The target is a HEAT repeat domain-containing protein from Streptomycetaceae.

Target sequence: MSAELDMLMCQLRDSKSARRRSAAKRIGKLRDPAAGNSLLEALKVEVADARTWETQYEMIIALGSCSYSNAVPCLKSLVAAGFKFNSLYGAAGNSIIRISLDDGCFEDELRWCLEAARPELIDGALEAMWNERVNLDSTLSRDLVNYLLNQDPYAGVRYWAALAARYWEGEAPLEFLKDCAAGPRDDVATAARESLNSR

Starting binder sequence: EKELFEKVRKDLIEEGKKYGVEVKISEDISGFRSFFKLIFENVFLIVLARGDDELTEFVSNVLEKHGLFSDFKRYKARVE

Co-folded model of the target and the binder:
């Protein structure tokens, strides 16, 4: 019934940030595009107060869960303006990529993320790619692997990539996975070994 | 790593008090392979025990302050 969704959309305007955050999380679980405009309007208000970063995070994630395509220009604008809290880049990358998969523009949006070149944005994008089991052709795989191999071996952005690379085409993903498996960060190395074993 | 662990532990205890939450994280790390794993195990238990976004938001804030929020998401994904 839309009664639950109507209640949650009203709660997005609650005076308490924690209640707005709870509403965003619950709306995201419903995955109903009808909530998209309400989420986007709430996000535009929420970003006025940098201190409510986690509420902004959940509103951004929920826009991706609801596959609200009209949010993408706003999310890109927020990335360009710069977030004070780095985790918000991750939410933005995650939602932009999830929406792009539904819209059929994934390659263009992944390249946009790479050109923005913010590690946290790419980390969120990679999490989305892992969760959706995305295949990459050899050209995109090489470009993404080139970016990743230039990152610090201790950087967390390698974790989701180490999982997701099992589905990427070409020789570059194999070289990346071997590098991660021999690397210094245990969670990344373990993920890479699992991917190597499943290929 | 030990220095970061101590700072995060201290912040979690202090912020927890403001929310009426007693945070107990062992100072003895002799049996642990990673300071982050110890932090994340204890933080995960706090979130499970409280379950209330209003009462556990201090956890997210402390983790973000120290650049650990994304690492905690990775930890949760691995254990769930």
């Amino acid at each position: 019934m839309s009664a639950e969704l109507d209640m949650l959309m009203c709660q997005l305007r609650d005076s308490k940030s924690a209640r707005r955050r709870s509403a965003a999380k619950r709306i995201g679980k419903l995955r109903d595009p009808a909530a998209g405009n309400s989420l986007l309007e709430a996000l535009k208000v929420e970003v006025a107060d940098a201190r409510t970063w986690e509420t902004q995070y959940e509103m951004i994630i929920a826009l991706g869960s609801c596959s609200y395509s009209n949010a993408v220009p706003c999310l890109k604008s927020l990335v360009a303006a710069g977030f004070k809290f780095n985790s918000l880049y991750g939410a933005a990358g995650n939602s932009i990529i999830r929406i792009s998969l539904d819209d059929g523009c994934f390659e263009d949006e992944l390249r946009w993320c790479l050109e923005a070149a913010r590690p946290e944005l790419i980390d969120g994008a990679l999490e989305a790619m892992w969760n959706e089991r995305v295949n990459l052709d050899s050209t995109l795989s090489r470009d993404l692997v080139n970016y990743l191999l230039n990152q610090d071996p201790y950087a967390g952005v390698r974790y989701w990539a180490a999982l997701a690379a099992r589905y990427w085409e070409g020789e570059a993903p194999l070289e990346f996975l071997k590098d991660c498996a021999a690397g210094p960060r245990d969670d990344v190395a373990t993920a890479a070994r699992e991917s190597l074993n499943s290929r | 790593e030990k220095e970061l662990f101590e700072k995060v532990r201290k912040d979690l205890i202090e912020e927890g008090k403001k929310y009426g939450v007693e945070v107990k994280i062992s100072e003895d790390i002799s049996g642990f392979r990673s300071f982050f794993k110890l932090i994340f195990e204890n933080v995960f238990l706090i979130v499970l025990a409280r379950g209330d976004d209003e009462l556990t938001e201090f956890v997210s804030n402390v983790l973000e302050k120290h650049g650990l929020f994304s690492d905690f998401k990775r930890y949760k994904a691995r254990v769930e």

All structures and changes in binding described here were computed, and none was observed in an experiment.

The first design changed the binder's Glu54 to Gln, Glu64 to Ala, Phe69 to Ser and Arg74 to Gln, and predicted affinity fell sharply. Glu64 had rested against the target's Trp53 and Phe85 and hydrogen-bonded to Asn86 and Ser87, whereas alanine only touched Asn86. Ser69 traded aromatic packing on the target's Trp53 and Tyr57 for a hydrogen bond to Ser87. Neither glutamine held a steady contact, and the binder adopted a different pose. The starting binder remained the parent sequence.

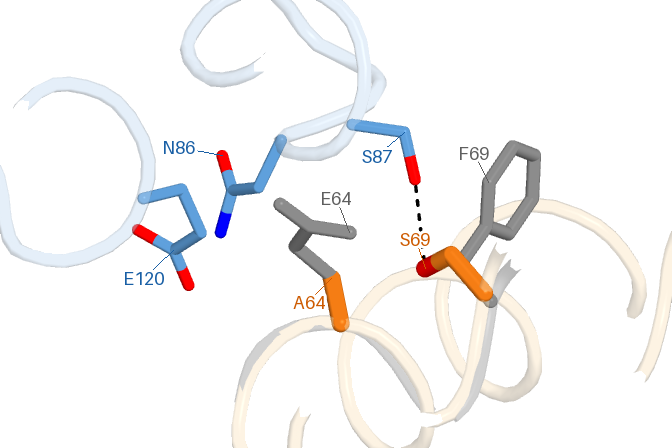
Glu64 to Ala and Phe69 to Ser near target Asn86, Ser87 and Glu120, with the old binder laid onto the new pose, old side chains in gray, new ones in orange and target residues in blue. Here and below, any dashes link polar atoms that lie close in one sampled model; the text follows the consensus of the predictions, so the two can differ.

Mutating Glu1 to Met, Arg33 to Ile, Asn61 to Ser and Phe72 to Tyr gave a better predicted binder. Positions 1 and 33 had made no steady contact. Now Met1 lay against target Tyr154, while Ile33, in the second helix, packed against target Asp186 and Asp187. The backbones of Ile33 and its neighbor Phe32 hydrogen-bonded to Asp186. Ser61 gave up a hydrogen bond to target Trp53, and Tyr72 stayed off the interface. The newly engaged second helix may explain the gain, although no mutation was tested separately. This design became the parent sequence.

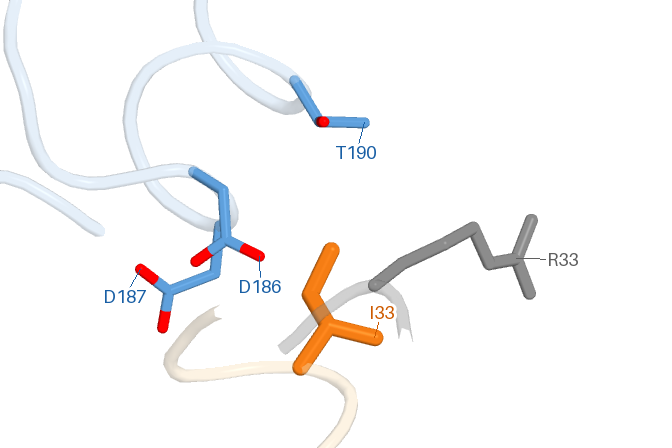
Arg33 to Ile beside target Asp186, Asp187 and Thr190, with the old binder laid onto the new pose.

With Glu64 to Tyr, Phe69 to Tyr, Lys73 to Gly and Arg74 to Asn, the next design was predicted to bind much worse. Tyr64 only grazed the target's Asn86 and Ser87, where glutamate had formed hydrogen bonds, and Tyr69 lost the packing around target Trp53 and Tyr57. Gly73 had no side chain to replace the lysine's packing on Tyr57 or its salt bridge to target Glu58. Asn74 touched only target Trp160, and the pose shifted. The mutations were discarded.

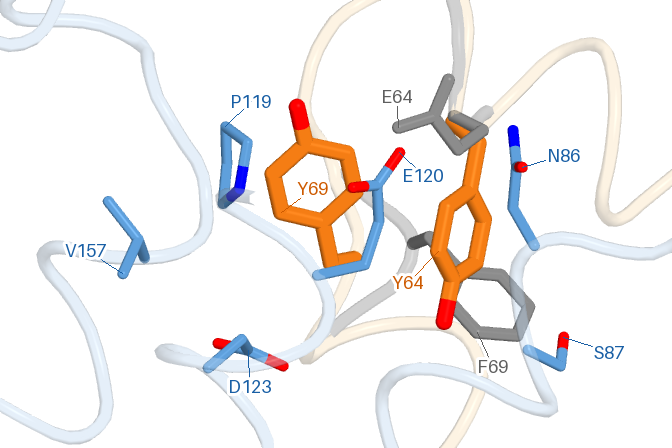
Phe69 to Tyr and Glu64 to Tyr near target Asn86, Ser87, Glu120 and Asp123, with the old binder laid onto the new pose.

Phe32 to Tyr, made alone, was predicted to impair binding severely. The phenylalanine had packed against target Tyr154, Arg185 and Asp187. Tyrosine gained a hydrogen bond to Arg185 but lost the Asp187 contact and the backbone hydrogen bond to target Asp186, and the binder's Ile33 also left Asp187. The added hydroxyl probably disturbed how the second helix sat, costing more than its hydrogen bond returned. Phe32 was kept.

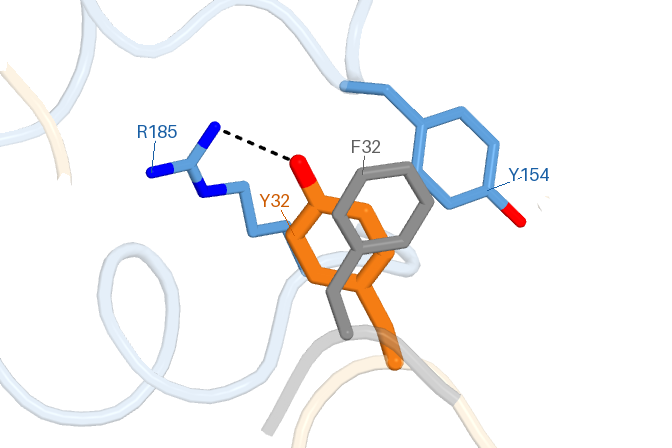
Phe32 to Tyr beside target Tyr154 and Arg185, with the old binder laid onto the new pose.

Predicted affinity fell steeply when Phe32 to Arg, Glu64 to Met, Phe69 to Val and Lys73 to Gln were combined. No reliable complex emerged, so new contacts could not be assigned. Chemically, the design placed a positive charge where Phe32 had met target Arg185, removed the hydrogen-bonding carboxylate at 64, shrank the side chain at 69 and neutralized the one at 73. The parent sequence was unchanged.

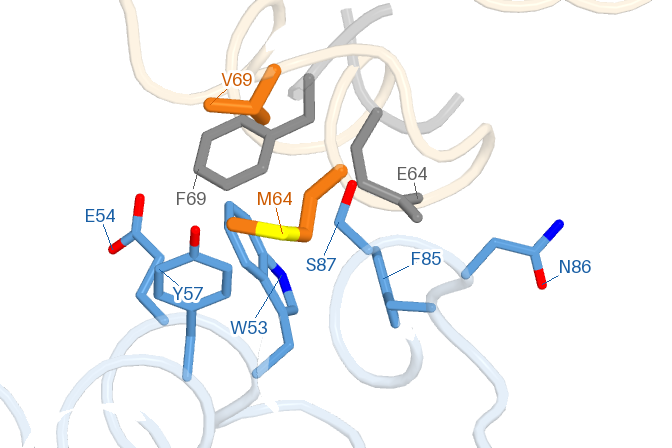
Glu64 to Met and Phe69 to Val among target Trp53, Tyr57, Phe85, Asn86 and Ser87.

A design carrying Glu57 to Asp, Ser61 to Asn, Phe69 to Leu and Lys76 to Thr was a far poorer predicted binder. Asp57 kept the salt bridge to target Arg21 but lay near the like charge of target Glu54. Asn61 restored the hydrogen bond to target Trp53, and position 76 still touched nothing steadily. Leu69 reached only Trp53, losing target Tyr57, Glu54 and Ser87, while the binder's Ser60 lost its hold on Trp53 and Glu54. The restored hydrogen bond was evidently not enough, and the design was set aside.

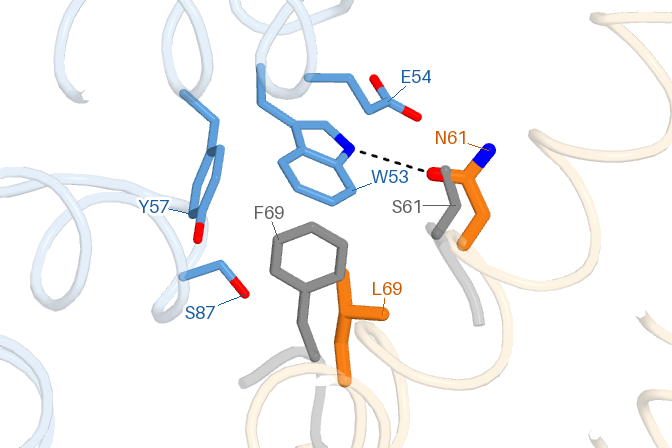
Phe69 to Leu and Ser61 to Asn near target Trp53, Glu54, Tyr57 and Ser87.

Glu57 to Arg, Glu64 to Arg, Asp71 to Leu and Lys73 to Ala together lowered predicted affinity greatly. The model could not place this binder with confidence. In the parent sequence, Glu57, Asp71 and Lys73 had paired with the target's Arg21, Arg185 and Glu58, respectively. Reversing or removing those charges, along with that of Glu64, plausibly spoiled the electrostatic match. None was retained.

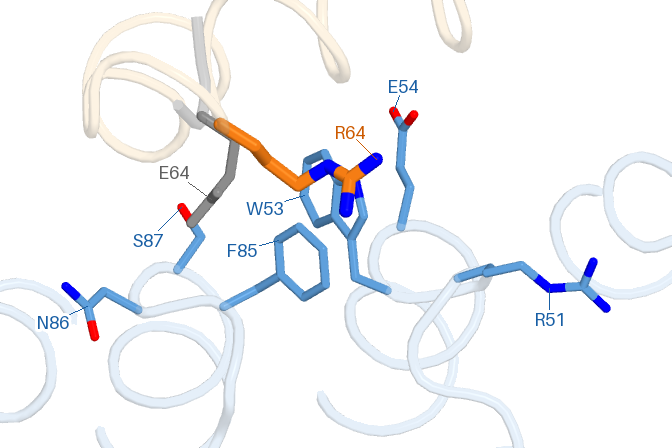
Glu64 to Arg near target Arg51, Trp53, Phe85, Asn86 and Ser87, with the variant laid onto the earlier design's pose.

The combination of Glu54 to Leu, Ser61 to Ala, Arg74 to Tyr and Lys76 to Arg was predicted to bind far worse, and its pose was uncertain. Glu54 had touched target Ala18, while Ser61 and Lys76 had offered little or no contact. Arg74 had lain against target Tyr159 and Trp160, where a rigid ring might fit poorly, but the cause was not isolated. The parent sequence stood.

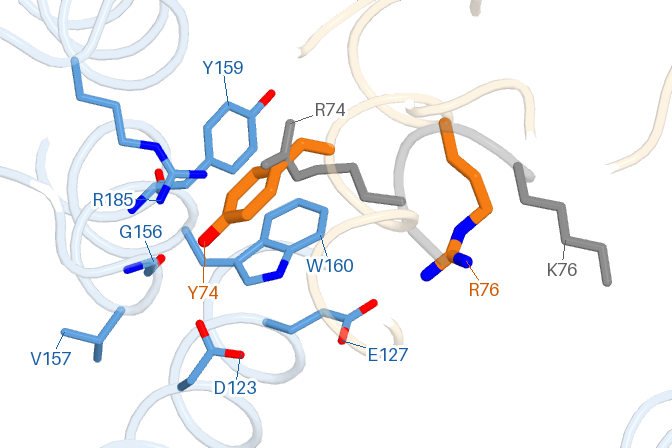
Arg74 to Tyr and Lys76 to Arg near target Asp123, Glu127, Tyr159, Trp160 and Arg185, with the variant laid onto the earlier design's pose.

Arg74 to Ala, on its own, was predicted to improve binding. This arginine in the fourth helix had formed a salt bridge with target Asp187, but had also sat close to the positive charge of target Arg185. Alanine preserved the packing on target Tyr159 and Trp160 with just a methyl group. Relief from repulsion or crowding apparently outweighed the loss of both the salt bridge and binder Met1's contact with target Tyr154. The Ala74 design became the parent sequence.

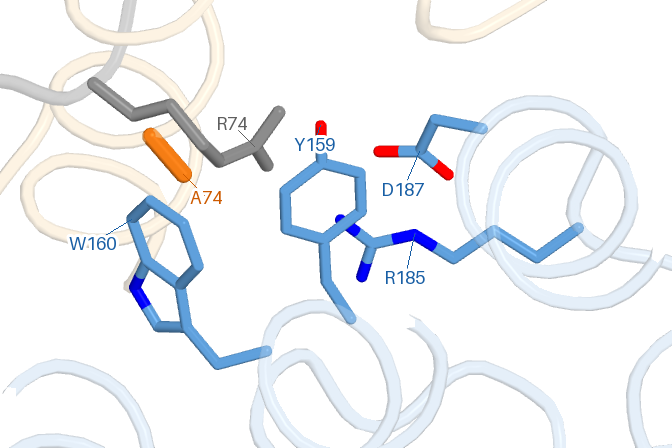
Arg74 to Ala among target Tyr159, Trp160, Arg185 and Asp187.

Introducing Phe32 to Met, Phe69 to His, Asp71 to Glu and Arg78 to Val caused a large fall in predicted affinity and left no dependable pose. Both interface phenylalanines were replaced, the acid paired with target Arg185 was lengthened, and the arginine reaching target Glu194 was removed. Their separate effects could not be told apart, and the design was dropped.

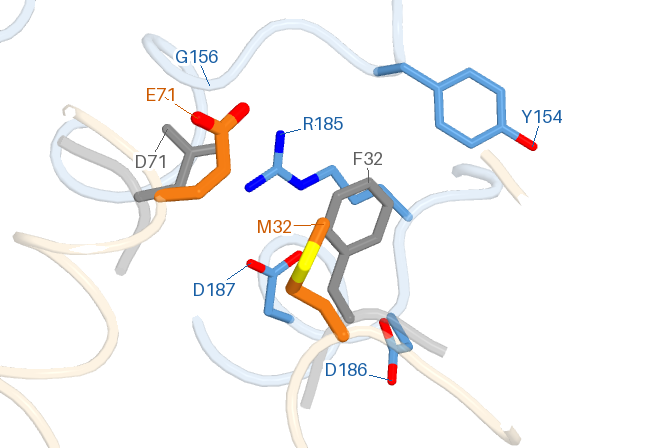
Phe32 to Met and Asp71 to Glu near target Tyr154, Arg185, Asp186 and Asp187, with the variant laid onto the earlier design's pose.

Arg78 to Val by itself gave a poorer predicted binder. The long arginine had hydrogen-bonded to target Tyr159, packed against Leu163 and formed a salt bridge with Glu194. Short, uncharged valine merely brushed Tyr159, suggesting that this site rewarded reach and positive charge, so Arg78 stayed. The loss was smaller than in the preceding design, implying that the other mutations there had also done harm.

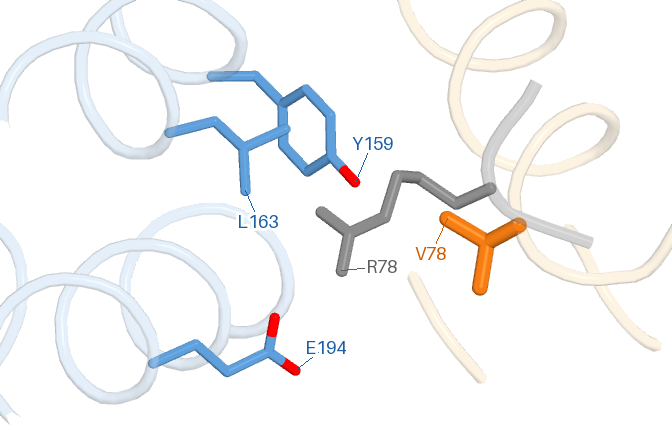
Arg78 to Val beside target Tyr159, Leu163 and Glu194.

Phe32 to Tyr, Phe69 to Tyr, Ala74 to Leu and Arg78 to Tyr were jointly predicted to impair binding greatly. No trustworthy complex was obtained. Tyr32 had already been unfavorable alone, and this design also added a hydroxyl at 69, put more bulk against target Tyr159 and Trp160, and removed the charge facing target Glu194. It was not carried forward.

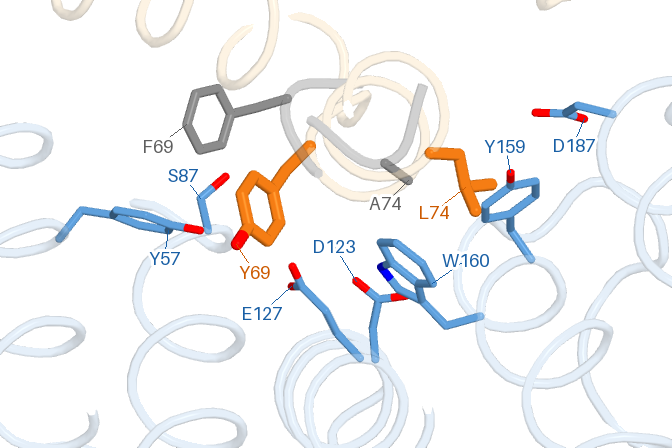
Phe69 to Tyr and Ala74 to Leu near target Tyr57, Ser87, Tyr159 and Trp160, with the variant laid onto the earlier design's pose.

When the binder's Glu54 was mutated to Tyr, predicted affinity fell. The glutamate had only skimmed target Ala18, and tyrosine found no steady partner. Elsewhere, binder Met1 regained target Tyr154 and binder Arg78 lost target Leu163. These small changes did not clearly explain the result. Glu54 was retained.

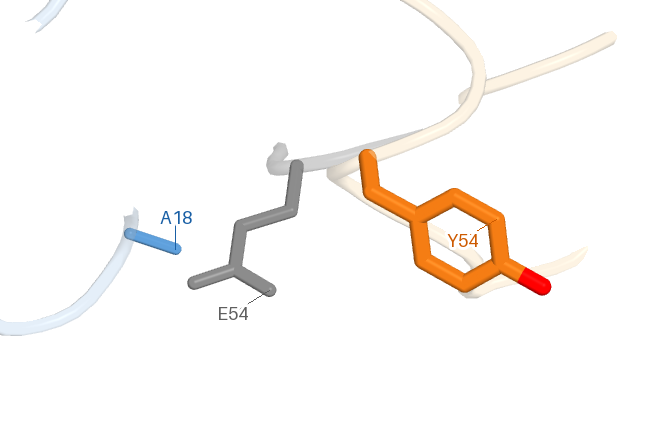
Glu54 to Tyr near target Ala18.

The single mutation Phe69 to Leu was predicted to bind much worse, with no convincing pose. Phenylalanine had packed against both Trp53 and Tyr57 of the target. Leucine is also hydrophobic, so the site seemed to need the size and flat face of the phenyl ring. Every other replacement here, including tyrosine, had appeared in a much poorer predicted binder, though always with other mutations. Phe69 remained.

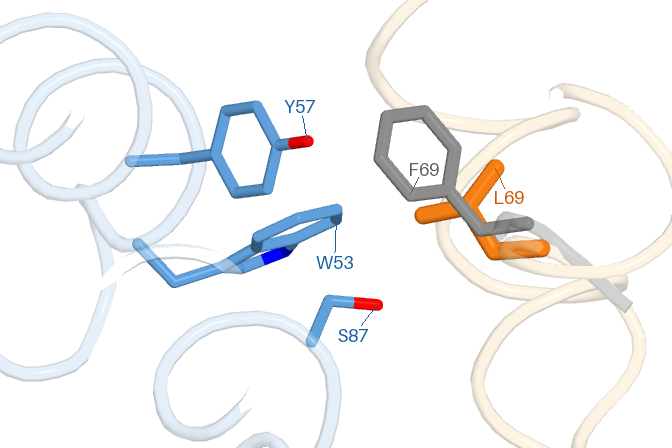
Phe69 to Leu among target Trp53, Tyr57 and Ser87.

A design with Glu54 to Ile, Ser60 to Lys, Lys73 to Val and Ala74 to Tyr was a far poorer predicted binder and could not be positioned reliably. Small Ser60 and Ala74 had fitted against target Trp53 and Trp160, respectively, so larger residues may have crowded these sites. Valine also could not reproduce the salt bridge from Lys73 to target Glu127. The parent sequence was kept.

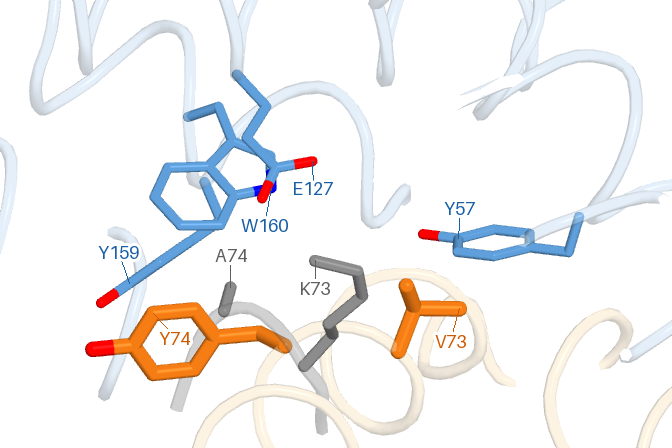
Ala74 to Tyr and Lys73 to Val near target Tyr57, Glu127, Tyr159 and Trp160.

The best design overall carried Glu1 to Met, Arg33 to Ile, Asn61 to Ser, Phe72 to Tyr and Arg74 to Ala. It was predicted to bind far better than the starting binder, with a confidently modelled interface.

Final binder sequence: MKELFEKVRKDLIEEGKKYGVEVKISEDISGFISFFKLIFENVFLIVLARGDDELTEFVSSVLEKHGLFSDYKAYKARVE

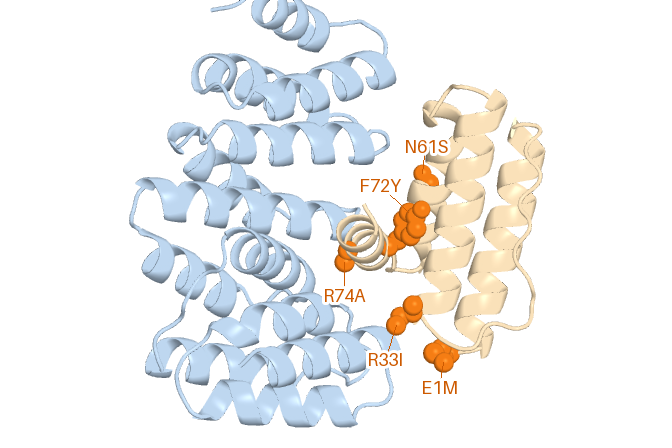
The final complex, with the target in pale blue, the binder in pale orange and side chains that differ from the start as orange spheres.

The predictions favored a binder with phenylalanine at 69 against the target's Trp53 and Tyr57, and another at 32 against its Tyr154, Arg185 and Asp187. They also favored small, uncharged alanine at 74 against target Tyr159 and Trp160, and long, positive arginine at 78 reaching target Glu194. Single mutations supported each of these choices, as well as keeping Glu54 over tyrosine.

Other preferences rested on contacts and combined mutations. Binder Ile33 joined Phe32 in backbone hydrogen bonding to target Asp186, small Ser60 fitted against target Trp53, and Glu64 hydrogen-bonded to target Asn86 and Ser87. The binder's Glu57, Asp71 and Lys73 matched the charges of the target's Arg21, Arg185 and Glu127. The predictions argued against tyrosine at 32, leucine at 69 and a short hydrophobic residue at 78, and, less directly, against bulk at 60 or 74 and stripping away those matched charges.